Mutations in an antibody Fv against a core-binding domain protein

The target is a core-binding (CB) domain-containing protein from Desulfobacterales.

Target sequence: MALTIPDHLSAIRSYIEKRYKADETFRDIYSDYLTYLDALRFWSRNSTDVAPVRRREYAQLVSELEKELIQTLKKGSDEAS

Starting Fv, numbered sequentially along each chain: VH: QVQLQQSGPGLVKPSGTLSLTCAVSGASISSRGSWSWVRQSPGRGLEWIGGILLSRIKIYSPSLKSRVTMSVDQPKNQFSLHLTSVTAADTAVYYCARQSSSSGYWGQGTLVTVSS VL: DIQLTQSPSSLSVSVGDRVTITCRASQALGKNLAWYQQKPGKAPKLLLYAADKLQSGVPSRFSGSGSGTDFTLTISSLQPEDFATYYCQHLPSFEFFGGGTKVEIK

Predicted starting complex, target first:
């Protein structure tokens, strides 16, 4: 099946897919990113008492991971060029 | 292949501190992952204790939060669990794990007994 | 509160039997459920993720189904090495495990 790409990253789909195939470290970063997006979605729908805290925690994690994966793509692109 | 190797004492006195370390090979803990501790006992089954994300963000089980601390040693590629003020109820097999939506790697487990 | 309820809690079966284990969630999970196998003295081993996807190296006699709140693990023809305890877990959050289903000989 095709690799999941969030809509807001669709413009760089080919860079993500290429790096994902070639780089085990990037595969792990991107896999974690998708995992934390799923967790954020779960806690955003969840109504338990801890859900507001978990939403904030996972929103922070998603933001941090997006910065890291974009930075990794830039670094790899520069080195490959 | 990600491998997790646990170490730490298997006997702890009541009111003492349980301390365990998980050494990771085959992946770096500094760049990613949910690095967690889970324990298992006959009375409570599998119980998530907490996790470390991005090697720095710590999320703890609400029931254990007041007694638990986790830490990362990035140079050694290790993470640790500390559980204070232990009682017999804390006797369990403790596992470290690396988990994602599509993978789960677990340490070998450490039986920790809380006894005089 | 989020709970994963497994049934049955234990099961006595023979080699060759078709085994079905259920996991019910108190809140909809989509397909975000994993199944683990655990043998005595060993760590849990991931069998399936995303409700129905086999982890690498897992025999095809294992299958999963379900979405939302009701999930099933099936072993089509039980083998001697399949006697174990099986757990479900909600993977994106990692915090929630089922109580386990012990599959025993006889």
């Amino acid at each position: 099946m095709a690799l999941t790409i969030p809509d807001h990253l669709s413009a760089i789909r080919s860079y993500i897919e290429k790096r994902y195939k070639a780089d085990e470290t990037f595969r792990d970063i991107y896999s974690d990113y998708l995992t934390y997006l799923d967790a954020l979605r779960f806690w955003s729908r969840n109504s338990t008492d801890v859900a507001p805290v978990r939403r904030r925690e996972y929103a922070q994690l998603v933001s941090e991971l997006e910065k890291e994966l974009i930075q990794t793509l830039k670094k790899g692109s520069d080195e490959a060029s | 292949q990600v491998q997790l190797q646990q170490s730490g004492p298997g006997l702890v006195k009541p009111s003492g501190t349980l301390s365990l370390t998980c050494a990771v090979s085959g992946a770096s803990i500094s760049s990613r992952g949910s690095w967690s501790w889970v324990r298992q006992s006959p009375g409570r089954g599998l119980e998530w204790i907490g996790g470390i994300l991005l090697s720095r963000i710590k999320i703890y089980s609400p029931s254990l939060k007041s007694r638990v601390t986790m830490s990362v040693d990035q140079p050694k590629n290790q993470f640790s669990l500390h559980l204070t003020s232990v009682t017999a109820a804390d006797t369990a097999v403790y596992y470290c794990a690396r988990q994602s939506s599509s993978s789960g790697y677990w340490g070998q487990g450490t039986l920790v007994t809380v006894s005089s | 509160d989020i709970q994963l309820t497994q049934s049955p809690s234990s099961l006595s079966v023979s080699v060759g039997d078709r085994v079905t284990i259920t996991c019910r969630a108190s809140q909809a999970l989509g397909k975000n459920l994993a199944w683990y196998q655990q043998k005595p003295g060993k760590a849990p081993k991931l069998l399936l993720y995303a409700a129905d996807k086999l982890q690498s190296g897992v025999p095809s006699r294992f299958s999963g189904s379900g979405s939302g709140t009701d999930f099933t693990l099936t072993i089509s023809s039980l083998q001697p090495e399949d006697f174990a305890t099986y757990y479900c877990q909600h993977l994106p959050s990692f915090e929630f495990f089922g109580g386990g289903t012990k599959v025993e000989i006889k």

Every structure, and every gain, loss or lack of change described here, is a computed estimate rather than a measurement.

The first candidate combines heavy I57M and light A28Q. Heavy Ile57 rests against target Leu61, and light Ala28 grazes target Arg45. The candidate ranks about level with the starting design, which remains the incumbent. Met57 extends to target Glu57 and Gln60 as well, while Gln28 only brushes target Phe42 and Arg45. The added surface apparently contributes little.

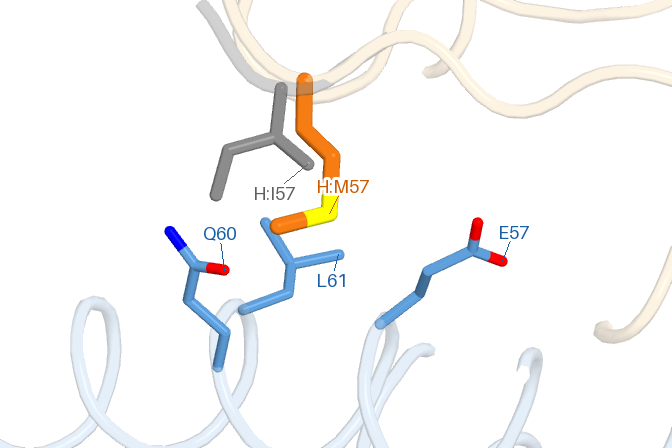
Heavy I57M near target Glu57, Gln60 and Leu61, with the old side chain gray, the new one orange and target residues blue. Only one of the repeated predictions is pictured each time, with dashes for its possible hydrogen bonds; only those that persist from model to model count as bonds in the text.

Light S93E and F96L alter two CDR-L3 residues that both lie against target Phe42 and Trp43. Predicted affinity is lower, and the pair is dropped. No reliable pose emerges, so any explanation is tentative: a charge beside these rings, or a smaller hydrophobic partner for them, could be unfavorable.

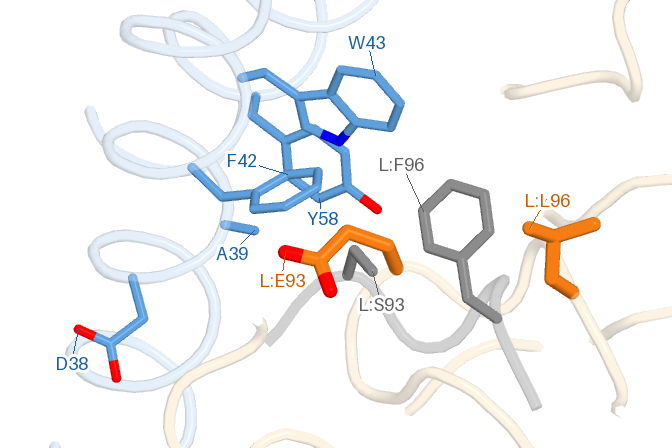
Light S93E and F96L with target Asp38, Ala39, Phe42, Trp43 and Tyr58.

Heavy G33H replaces a glycine whose backbone hydrogen-bonds to target Asp32 and Tyr36, and heavy I57V shortens the side chain on target Leu61. Predicted affinity is essentially unchanged, and the incumbent stays. Val57 still meets Leu61, but His33 makes only marginal contact, and light Ile2 and Leu29 lose packing on target Asn46 and Phe42, respectively. The contacts do not explain why these losses cost so little.

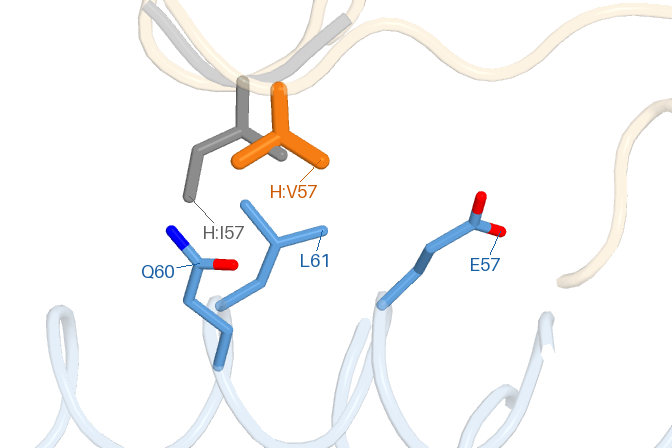
Heavy I57V with target Glu57, Gln60 and Leu61.

In the next candidate, heavy R56M removes a salt bridge to target Glu64, and light L29I changes a residue touching target Phe42. It ranks neither better nor worse and is not kept. Met56 only skims target Gln60 and Glu64, and Ile29 has no stable contact. Both original interactions seem dispensable, as solvent-exposed salt bridges often are.

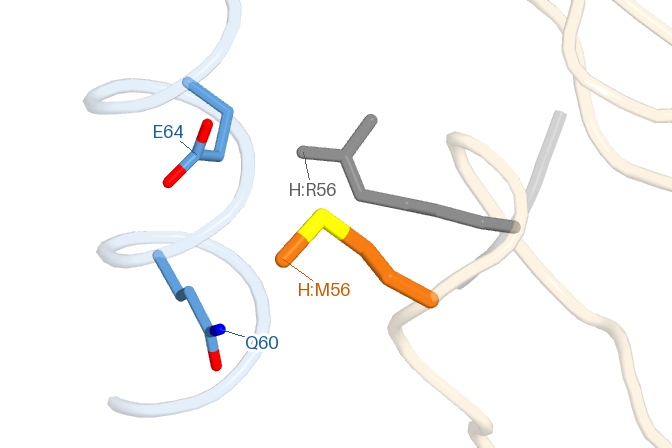
Heavy R56M with target Gln60 and Glu64.

Heavy R32H changes a CDR-H1 arginine lying against target Asp32, and light L91I a leucine without lasting target contact. This candidate is predicted to bind better and becomes the incumbent. His32 packs against target Asp28, Ile29 and Asp32 and hydrogen-bonds to Asp32, whereas Ile91 just grazes target Thr35. A compact, polar ring plausibly fits this helical surface better than a long, flexible chain, although the two mutations are not tested separately.

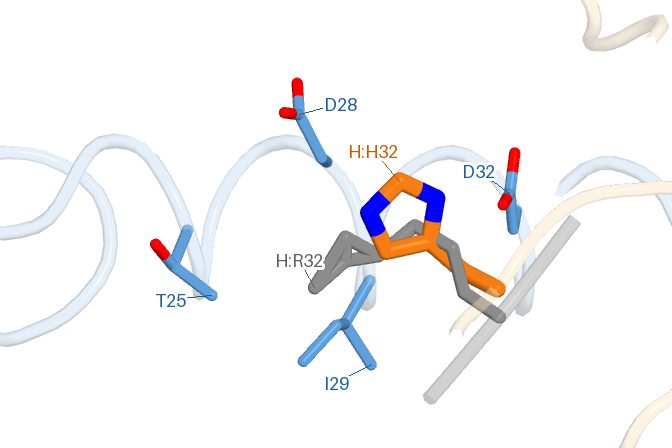
Heavy R32H with target Thr25, Asp28, Ile29 and Asp32.

Heavy H32S removes that ring from target Asp28, Ile29 and Asp32, while light E95P replaces a glutamate that touches target Trp43 and pairs with target Arg54. The candidate ranks far worse and is discarded. Its pose is too uncertain to assign contacts. Serine offers little packing, and proline cannot form the salt bridge and may distort CDR-L3, so either could be responsible.

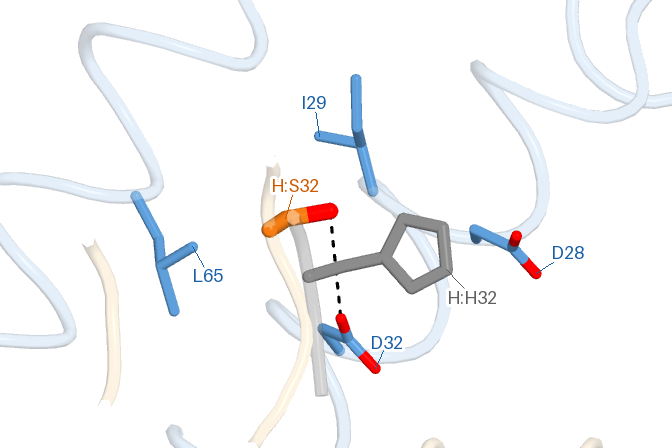
Heavy H32S with target Asp28, Ile29, Asp32 and Leu65.

Heavy L53Y enlarges a CDR-H2 residue seated on target Tyr36 and Leu61, and light G30N adds a side chain where there is no persistent contact. Predicted affinity is higher, and both mutations are carried forward. Tyr53 keeps the same partners, perhaps covering them more fully, and Asn30 brushes target Asp38. Heavy Ser101 shifts its side-chain hydrogen bond from target Thr35 to Asp32, and light Pro92 takes over from light Phe94 on Thr35. The gain may therefore reflect a broader resettling of the loops.

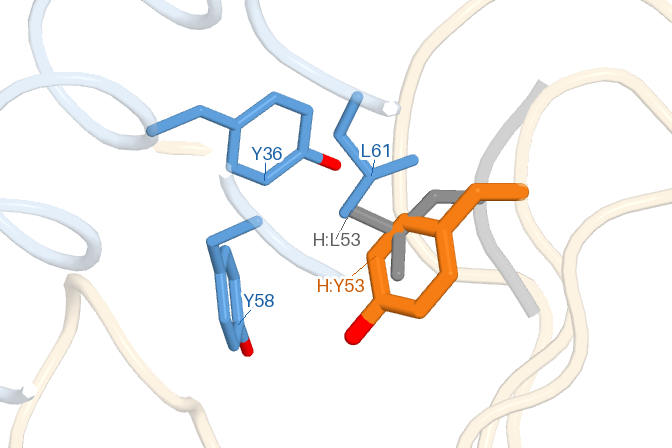
Heavy L53Y with target Tyr36, Tyr58 and Leu61.

Heavy Y60M and light N32K follow. Heavy Tyr60 hydrogen-bonds to target Arg54 through its backbone, and light Asn32 hydrogen-bonds to target Asp38. The ranking hardly moves, leaving the incumbent in place. Met60 retains the backbone bond, and Lys32 forms a salt bridge with Asp38, probably exchanging one polar interaction for another of similar worth.

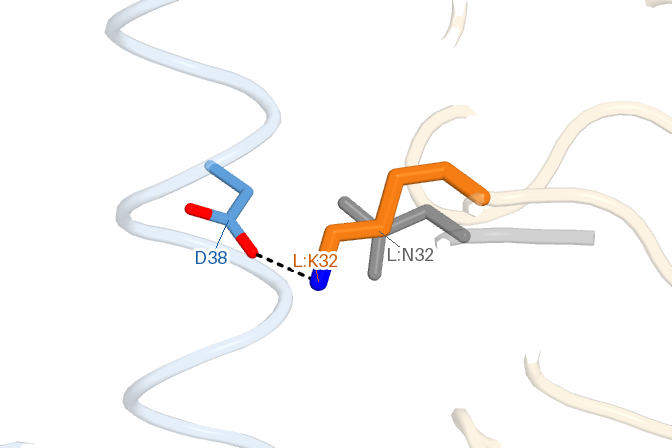
Light N32K with target Asp38.

Heavy H32K substitutes lysine for the histidine on target Asp28, Ile29 and Asp32, and light F94W enlarges a residue that grazes target Tyr36. The pair is predicted to bind worse and is set aside. Lys32 scarcely reaches Asp32, Trp94 makes only glancing contacts, and heavy Ser101 loses its hydrogen bonds to Asp32 and its packing on target Thr35. Positive charge alone seems a poor substitute for the histidine's fit.

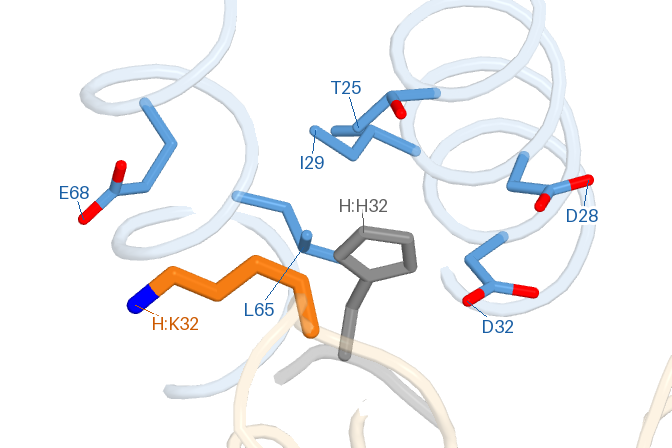
Heavy H32K with target Thr25, Asp28, Ile29, Asp32, Leu65 and Glu68.

Heavy S100G trims a serine at the fringe of target Asp32, and light P92R replaces a proline nestled against target Thr35, Asp38 and Ala39. The result ranks worse, so the incumbent holds. Arg92 forms a salt bridge with Asp32 and a hydrogen bond to target Tyr36, but heavy Ile59, heavy Ser101 and light His90 each lose a packing contact. Losing a proline and gaining a glycine may loosen both CDR3 loops enough to outweigh the new bonds.

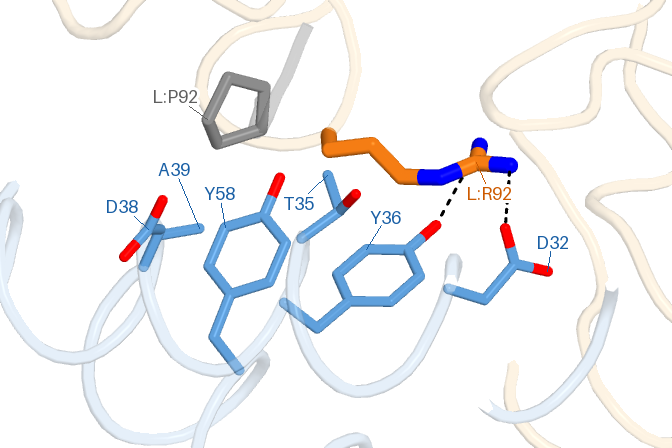
Light P92R with target Asp32, Thr35, Tyr36, Asp38, Ala39 and Tyr58.

Heavy Y60K changes the tyrosine whose backbone bonds to target Arg54, and heavy S102T adds a methyl group to a residue just touching target Asp28. This combination ranks better and is the new incumbent. Lys60 preserves the backbone bond, and Thr102 lightly touches target Asp28 and Ser31. These small differences in contact do not account for the gain.

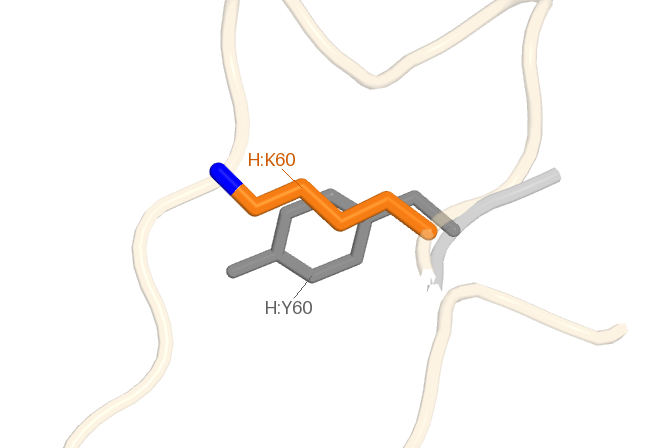
Heavy Y60K, with no target residue near enough to be drawn.

Light S93Y and F94D change neighbors in CDR-L3, where Ser93 now sits against target Tyr58 and Phe94 has no consistent contact. Predicted affinity is lower, and neither is retained. Asp94 gains a salt bridge to target Arg54 and packing on Trp43, but Tyr93 only skims Tyr58. Heavy His32 and Gly33 lose hydrogen bonds to target Asp32, and light Gln27 loses its bond to the target Phe42 backbone, suggesting that the altered loop displaces the Fv.

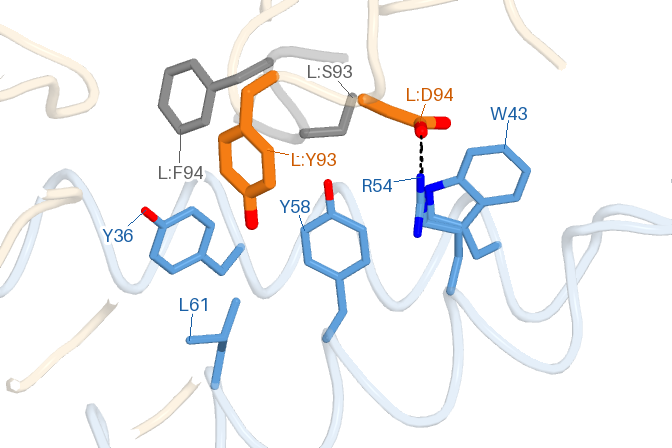
Light S93Y and F94D with target Tyr36, Trp43, Arg54, Tyr58 and Leu61.

Light S93Y is next paired with heavy R56G, changing the serine on target Tyr58 and the arginine bridged to target Glu64. The candidate is predicted to bind worse than the incumbent, which stays. Gly56 makes no stable contact, and Tyr93 moves onto target Ala39 and Phe42, while the same heavy Gly33 and light Gln27 bonds disappear. Since methionine is tolerated at heavy 56, tyrosine bulk or glycine flexibility is a likelier cause than the missing salt bridge.

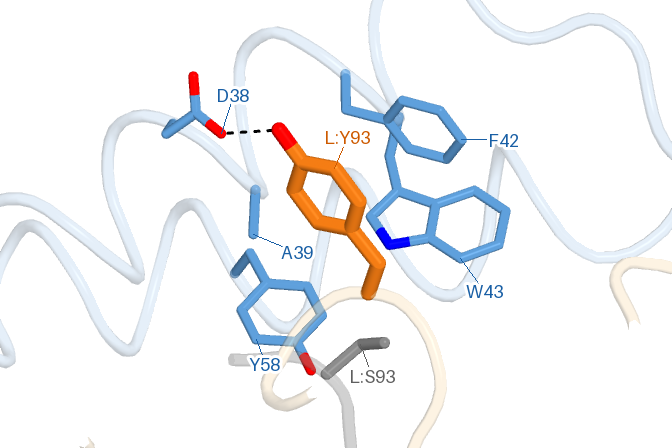
Light S93Y with target Asp38, Ala39, Phe42, Trp43 and Tyr58.

Heavy S100Y and light F96Y introduce tyrosines in place of a serine grazing target Asp32 and a phenylalanine on target Trp43. Together they rank worse and are dropped. Tyr100 packs against Asp32 and Tyr96 stays on Trp43, but heavy His32 loses its hydrogen bond and light Gln27 leaves target Phe42. Crowding around Asp32 is one possible cause, and an ill-suited hydroxyl beside Trp43 is another.

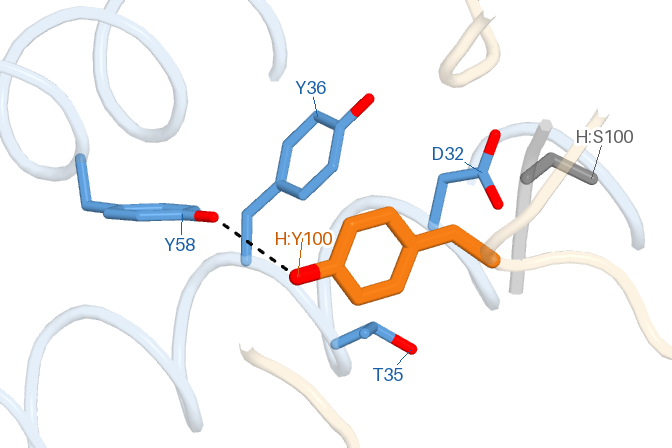
Heavy S100Y with target Asp32, Thr35, Tyr36 and Tyr58.

Heavy H32G deletes the side chain that engages target Asp28, Ile29 and Asp32, and light L29I alters a leucine now only brushing target Phe42. Predicted affinity is much lower, and the incumbent is unchanged. Gly32 keeps just a trace of contact with Asp32, Ile29 stays marginal, and light Gln27 loses its bond to the Phe42 backbone. Because L29I appears in an earlier neutral candidate, the missing histidine is the likelier cause.

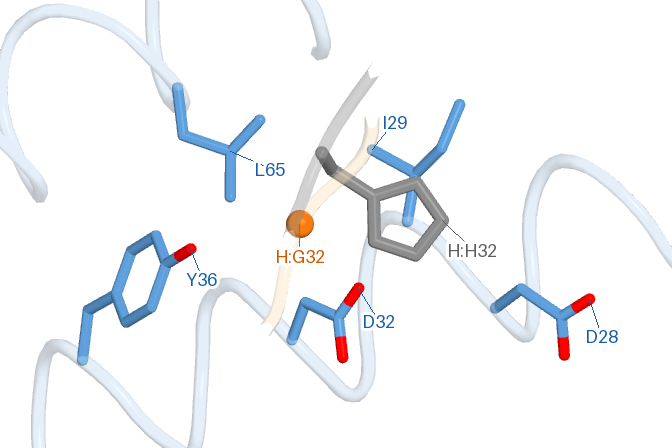
Heavy H32G with target Asp28, Ile29, Asp32, Tyr36 and Leu65.

Heavy I59N and light P92Q make two nonpolar positions polar. Heavy Ile59 lies across target Arg54, Glu57 and Tyr58, and light Pro92 across target Thr35, Tyr36 and Ala39. The candidate ranks far worse and is not kept. Asn59 retains only a faint contact with Glu57, and the backbone bonds of heavy Gly33 and Lys60 vanish. Gln92 hydrogen-bonds to target Asp38 and Tyr58, which apparently cannot compensate for the lost packing.

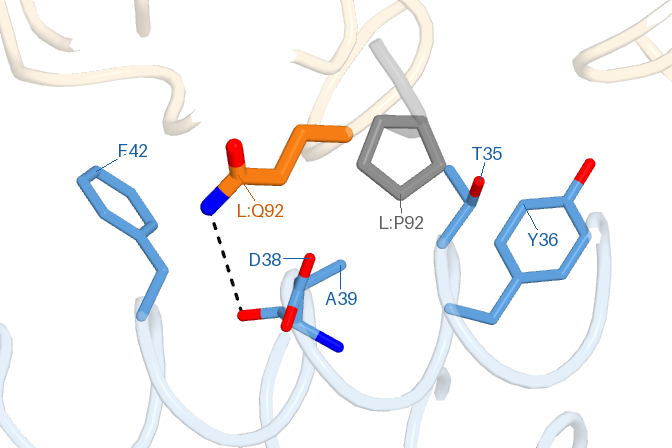
Light P92Q with target Thr35, Tyr36, Asp38, Ala39 and Phe42.

Heavy H32N replaces the histidine on target Asp28, Ile29 and Asp32, while light Q27Y replaces a glutamine that hydrogen-bonds to target Asn46 and the Phe42 backbone. The pair is predicted to bind worse and is discarded. Asn32 bonds to both aspartates and still touches Ile29, whereas Tyr27 packs on Phe42 without either hydrogen bond. The loss may stem from the missing glutamine bonds, the missing ring, or both.

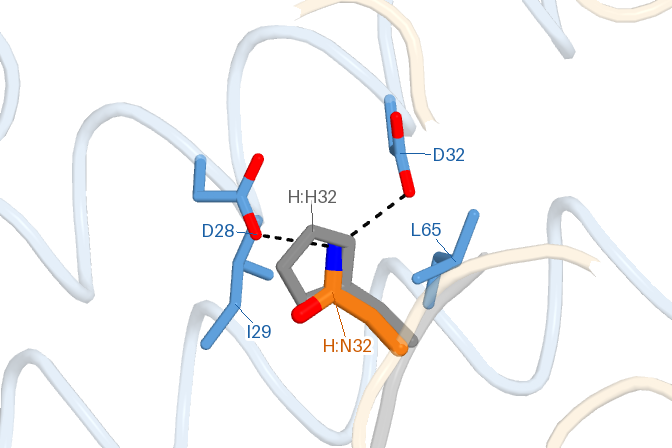
Heavy H32N with target Asp28, Ile29, Asp32 and Leu65.

The best design carries heavy R32H, L53Y, Y60K and S102T with light G30N and L91I. It ranks far better than the start, and its predicted interface is of moderate confidence.

Final sequence: VH: QVQLQQSGPGLVKPSGTLSLTCAVSGASISSHGSWSWVRQSPGRGLEWIGGIYLSRIKIKSPSLKSRVTMSVDQPKNQFSLHLTSVTAADTAVYYCARQSSTSGYWGQGTLVTVSS VL: DIQLTQSPSSLSVSVGDRVTITCRASQALNKNLAWYQQKPGKAPKLLLYAADKLQSGVPSRFSGSGSGTDFTLTISSLQPEDFATYYCQHIPSFEFFGGGTKVEIK

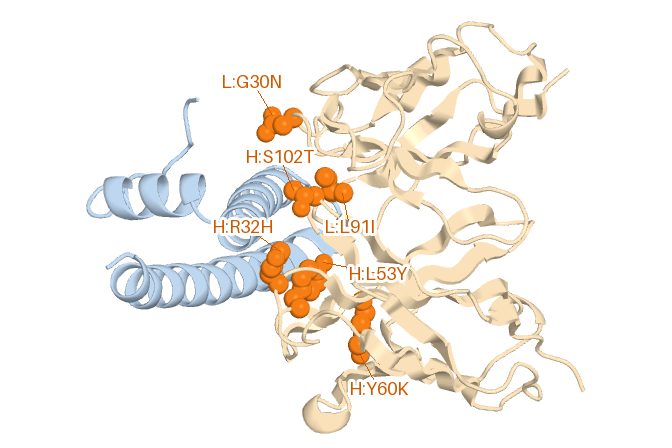
The final complex, with the target pale blue, the binder pale orange and side chains that differ from the start as orange spheres.

Because every candidate pairs two mutations, individual preferences are inferred. On this largely helical site, the predictions favor histidine at heavy 32 against target Asp28, Ile29 and Asp32, supported by hydrogen bonds from heavy Gly33 and Ser101. They favor tyrosine at heavy 53 over target Tyr36 and Leu61, and nonpolar isoleucine at heavy 59 beside target Tyr58. In the light chain, they favor Pro92 against target Thr35 and Ala39, a small residue at 93, Glu95 facing target Arg54, Phe96 on target Trp43, and Gln27 bonding to target Phe42 and Asn46. Heavy 57 accepts several aliphatic side chains, and heavy 60 binds through its backbone. The predictions argue against tiny or long, flexible residues at heavy 32, added bulk at light 92 and 93, and new salt bridges gained at the expense of existing packing and hydrogen bonds.